Mutating a minibinder against a Streptomyces pentapeptide repeat-containing protein

Target, the pentapeptide repeat-containing protein: MAHPSPEPCPTPPDWPYCAHGADPATDPVGCRGIHVPGHTACLAHLAEADRDAYLAGLTPGTDIDHRGTPFTEPLLEALRDPATGHPRLGGARFQSASFQGEAGFDSVNFQGEAGFQSATFQRDAGFAEATFKGEAWFQSTFKGVAWFDSATFQRDAWFQSTSKGEAFKGVA

Starting binder: GEEVRVERIDVEEIAEGKYRIRVLTNQGLEVEMTIKFISGSRESLDDAIEPIARYEVRNVERVLRRLRR

All structures and binding outcomes here are predictions from modeled interfaces, not measurements.

Step 1. On the binder's helix, R58 hydrogen-bonds to the backbone of target F142 and G144. What does R58E do?

Prediction: It ranks lower, so the starting design remains the incumbent, the best so far. E58 makes no lasting contact, probably because a carboxylate cannot donate hydrogen bonds to backbone carbonyls.

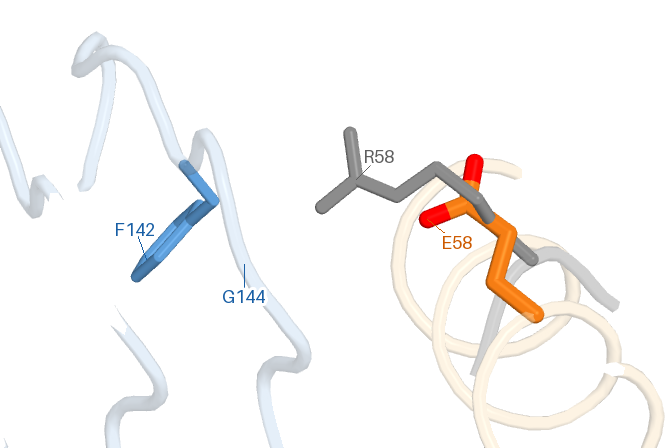
R58E beside target F142 and G144, with the old side chain gray, the new one orange and target residues blue. The close-ups each come from a single predicted structure, whose polar contacts are dashed; only those that persist from model to model count as bonds in the text.

Step 2. Binder strand residue T34 bonds through its backbone to target D149 and S150. On the helix, E56 grazes target W147, while R62 bonds to target K143's backbone and rests against G144 and V145. How does T34I/E56L/R62M fare?

Prediction: It scores far below the incumbent, with no reliable binding geometry. Losing arginine's hydrogen bond may contribute, but the mutations cannot be separated here.

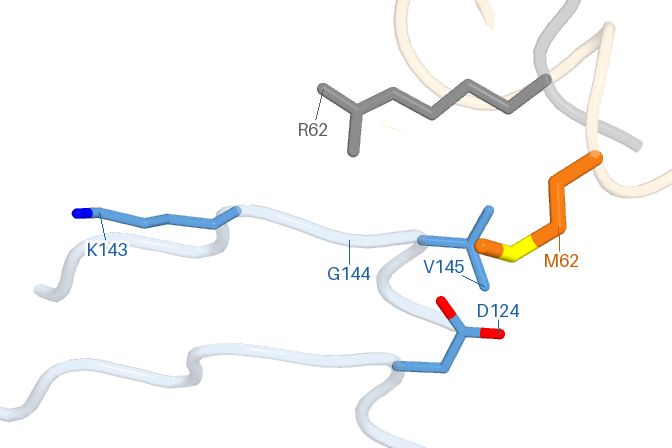
R62M overlaid on the earlier pose, near target D124, K143, G144 and V145.

Step 3. What about T34I alone, at that same pairing with target D149 and S150?

Prediction: The predicted effect is negative. Both backbone bonds persist, so the contacts do not explain the drop.

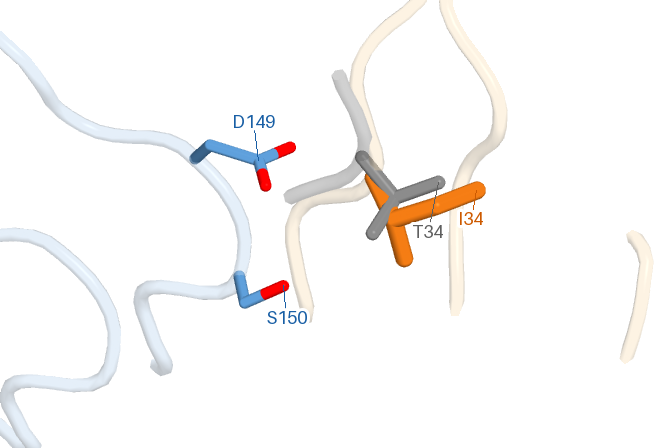
T34I beside target D149 and S150.

Step 4. Helix residue Y55 nestles against target F142, A146, F148 and F159. What follows from Y55I?

Prediction: It is expected to reduce affinity greatly. I55 reaches only target F142 and A146, and binder R58 loses its bond to target G144. Isoleucine seems too small to span this aromatic patch.

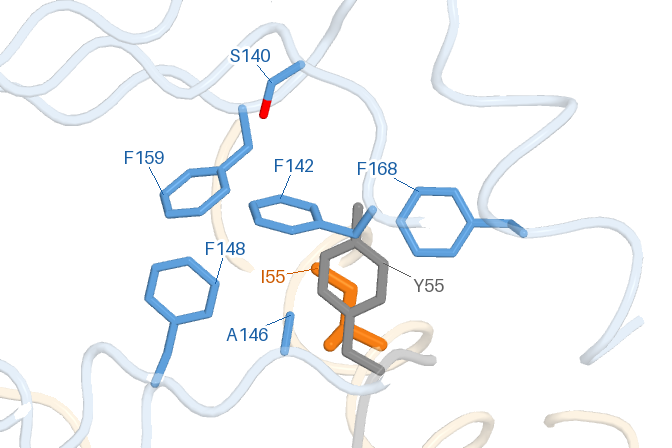
Y55I among target F142, A146, F148 and F159.

Step 5. Along the helix, A48 touches target F159, R62 meets target K143 through V145, and R66 brushes target D124. Where does A48G/R62K/R66K rank?

Prediction: Far lower, with no dependable placement. Glycine may loosen the helix, and lysine offers fewer hydrogen bonds than arginine, but neither cause is isolated.

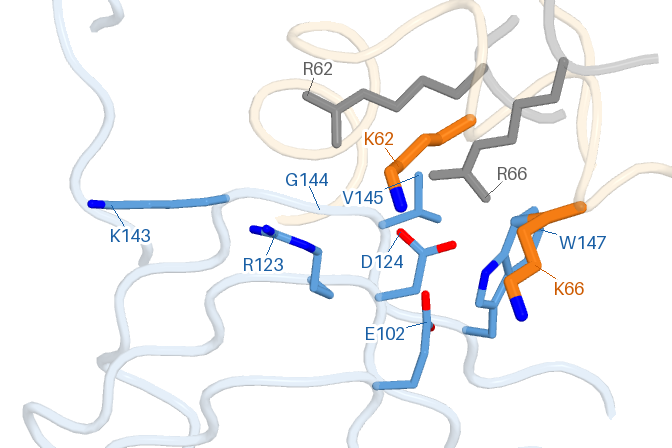
R62K/R66K near target D124, K143, G144 and V145.

Step 6. In the binder's loop, S39 hydrogen-bonds to target R155 and the backbone of Q154. How does S39R compare?

Prediction: It comes out ahead and becomes the incumbent. R39 keeps the backbone pairing with target Q154, but loses serine's other bonds and puts positive charge near target R155. These contacts leave the gain unexplained.

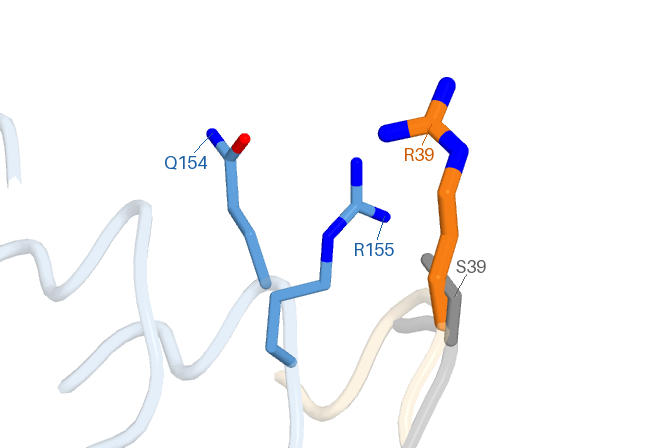
S39R beside target Q154 and R155.

Step 7. Binder strand residue M33 lies against target F148 and D149. What happens with M33H?

Prediction: The design falls far behind, and its position on the target is uncertain. A polar, rigid ring probably substitutes poorly for flexible methionine against phenylalanine.

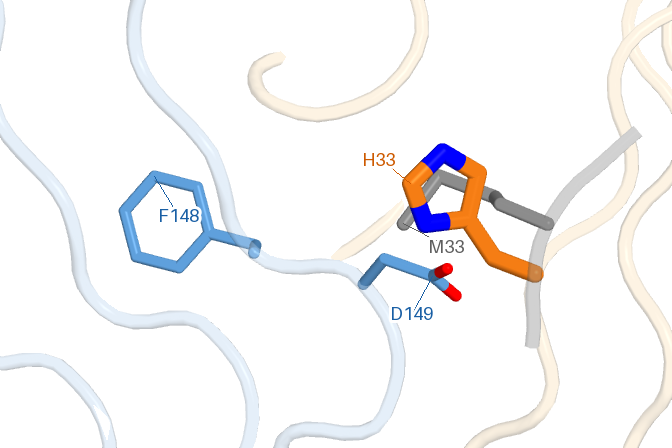
M33H overlaid on the earlier pose, beside target F148 and D149.

Step 8. M33 touches target F148 and D149, R39 pairs with target Q154, and E56 now leans on target W147. What is the effect of M33R/R39S/E56V?

Prediction: Strongly negative, with no trustworthy complex. This undoes the step 6 gain and may bury a charge against target F148, though each mutation's share is unknown.

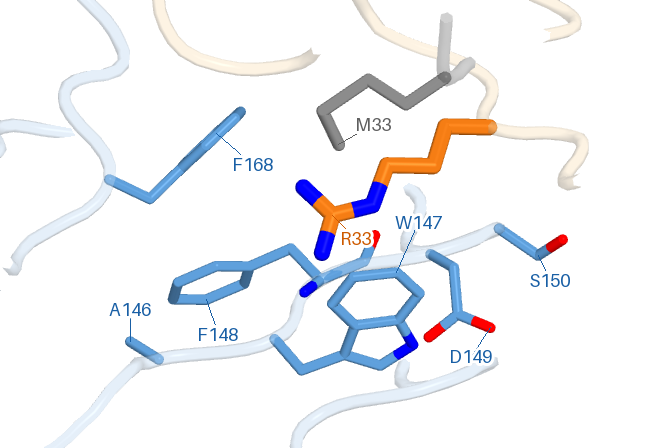
M33R near target W147, F148 and D149.

Step 9. Strand residue K36 pairs with the backbone of target A151 and F153 and touches T152. On the helix, I52 contacts target F153 and F159, and R58 bonds to target F142 and G144. How does K36L/I52T/R58K score?

Prediction: Far below the incumbent, without a reliable pose. Polar threonine among phenylalanines is one plausible cost, and losing arginine's backbone bonds is another.

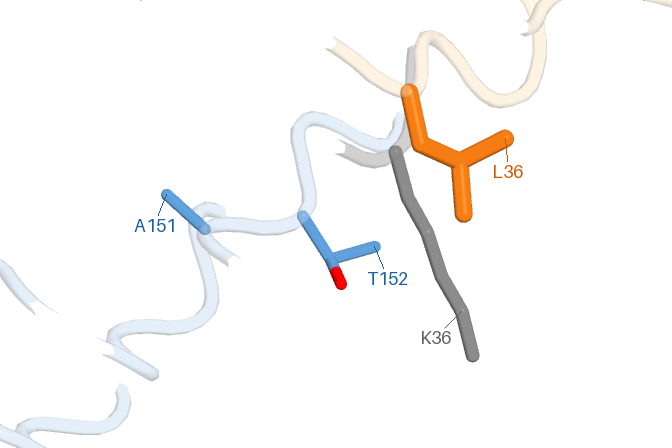
K36L beside target A151 and T152.

Step 10. Helix residue L64 has no persistent target contact. Does L64I matter?

Prediction: It ranks about level and is not kept. I64 also stays off the target, which likely explains the tie, although binder N59 gains packing against target A146.

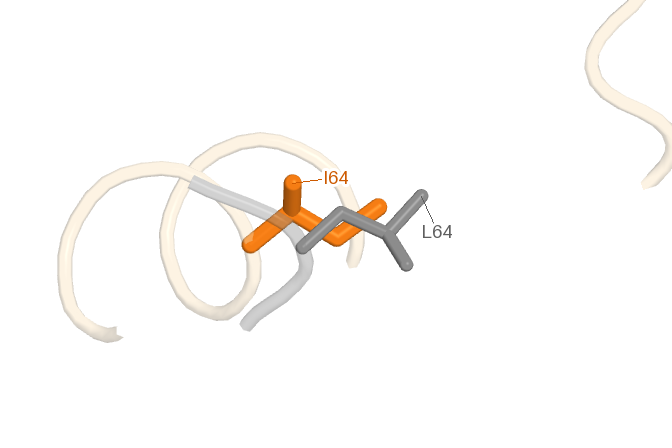
L64I, with no target residue close enough to draw.

Step 11. K36 runs alongside target A151 through F153. Helix residue D47 touches target W158 and Q160 and bonds to the backbone of F159 and Q160, while I52 meets target F153 and F159. What does K36T/D47A/I52L do?

Prediction: It is expected to enhance affinity and becomes the incumbent. T36 preserves the strand contacts, A47 only skims target W158, and L52 sits against target F148 and F159. The binder shifts, bringing I35 onto target F153 and R54 onto target T162, while P51 leaves target Q160. Threonine's preference for strands and leucine's different shape may help, but no single mutation can be credited.

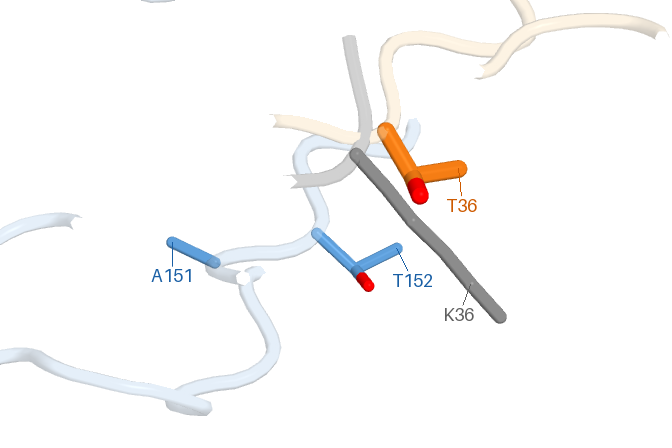
K36T beside target A151 and T152.

Step 12. Strand residue I35 now rests on target F153. How does I35Y fare?

Prediction: It ranks far lower. Y35 only grazes target F148 and A151. Binder R54 loses its salt bridge to target E166, although R66 gains one to target D124. Tyrosine probably fits poorly in isoleucine's space.

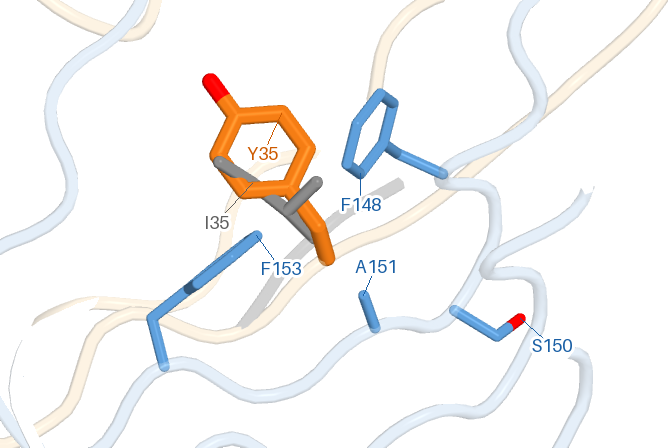
I35Y among target F148, S150, A151 and F153.

Step 13. Loop residue R5 brushes target E166. On the helix, R54 hydrogen-bonds to target T162 and forms a salt bridge with E166, while V57 has no stable target partner. What follows from R5Y/R54E/V57A?

Prediction: It comes out behind. Y5 and A57 make no lasting contact, E54 bonds to target S161 and the backbone of T162, and binder R62 loses its salt bridge to target D124. Charge reversal near target E166 may outweigh new packing by binder I38 and P51.

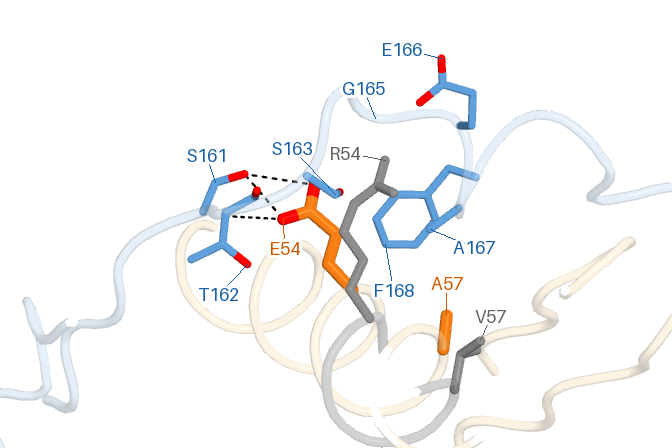
R54E/V57A near target S161, T162 and E166.

Step 14. Helix residue A47 lightly touches target W158. What does A47N change?

Prediction: The ranking is essentially unchanged, so A47 stays. N47 packs against target W158 and bonds to F159's backbone, and binder Y55 gains contact with target F159. Losing binder R54's salt bridge to target E166 may offset these additions.

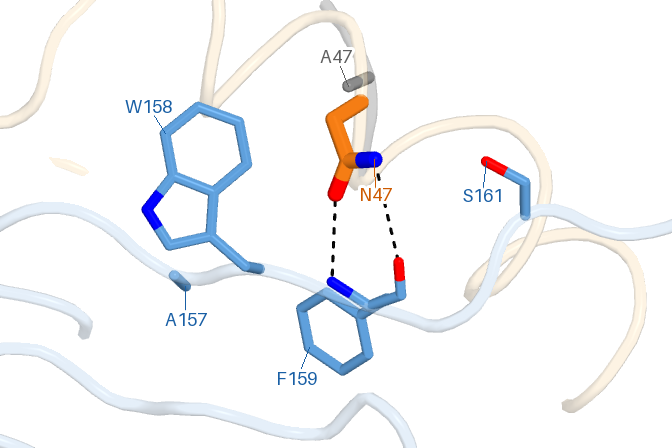
A47N beside target A157, W158, F159 and S161.

Step 15. M33 contacts target F148 and D149, I35 meets target F153, and helix residue P51 touches target F159. Where does M33S/I35H/P51V land?

Prediction: Far below the incumbent. S33 retains only target D149, H35 packs against target F148 and bonds to its backbone, and V51 still meets target F159. The binder shifts, breaking S44's bond to target A157 and R54's contacts with target T162. Making the strand's hydrophobic face polar is a likely, though unisolated, cause.

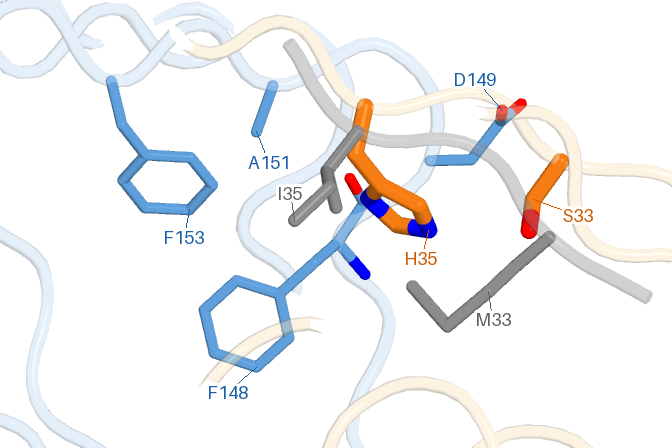
M33S/I35H near target F148, D149, A151 and F153.

The best design carries K36T/S39R/D47A/I52L and ranks far above the start, with a confidently predicted interface: GEEVRVERIDVEEIAEGKYRIRVLTNQGLEVEMTITFIRGSRESLDAAIEPLARYEVRNVERVLRRLRR

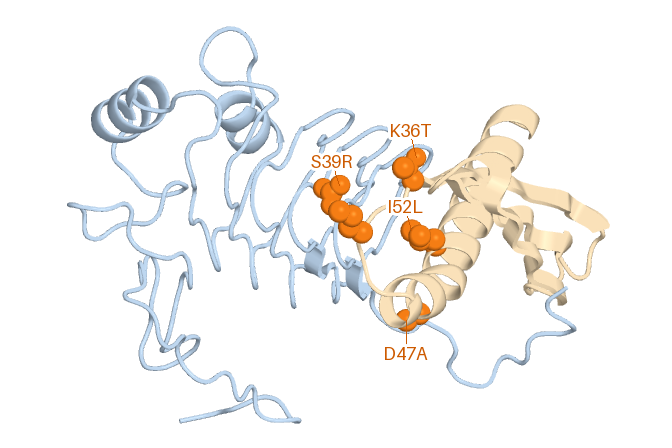
The final complex, with the target pale blue, the binder pale orange and mutated side chains as orange spheres.

The predictions favor a binder whose strand and loop, from T34 to R39, make backbone bonds along target D149 to Q154, with small polar S41 and S44 meeting target D156. They also favor covering the target's phenylalanines, F142, F148, F153 and F159, with flexible M33, aliphatic I35 and L52, compact A48 and P51, and aromatic F37 and Y55.

Around that core, the favored side chains donate hydrogen bonds or carry positive charge: R58 and N59 for the target's backbone, R54 for target E166 and R62 for target D124. Threonine is preferred to isoleucine at binder position 34 and arginine to serine at 39, while 47 and 64 tolerate the single swaps tried. Support for T36, L52, R54 and R62 comes from contacts and combined mutations only. The predictions argue against polar residues at 33, tyrosine at 35, a smaller aliphatic side chain at 55 and negative charge at 58.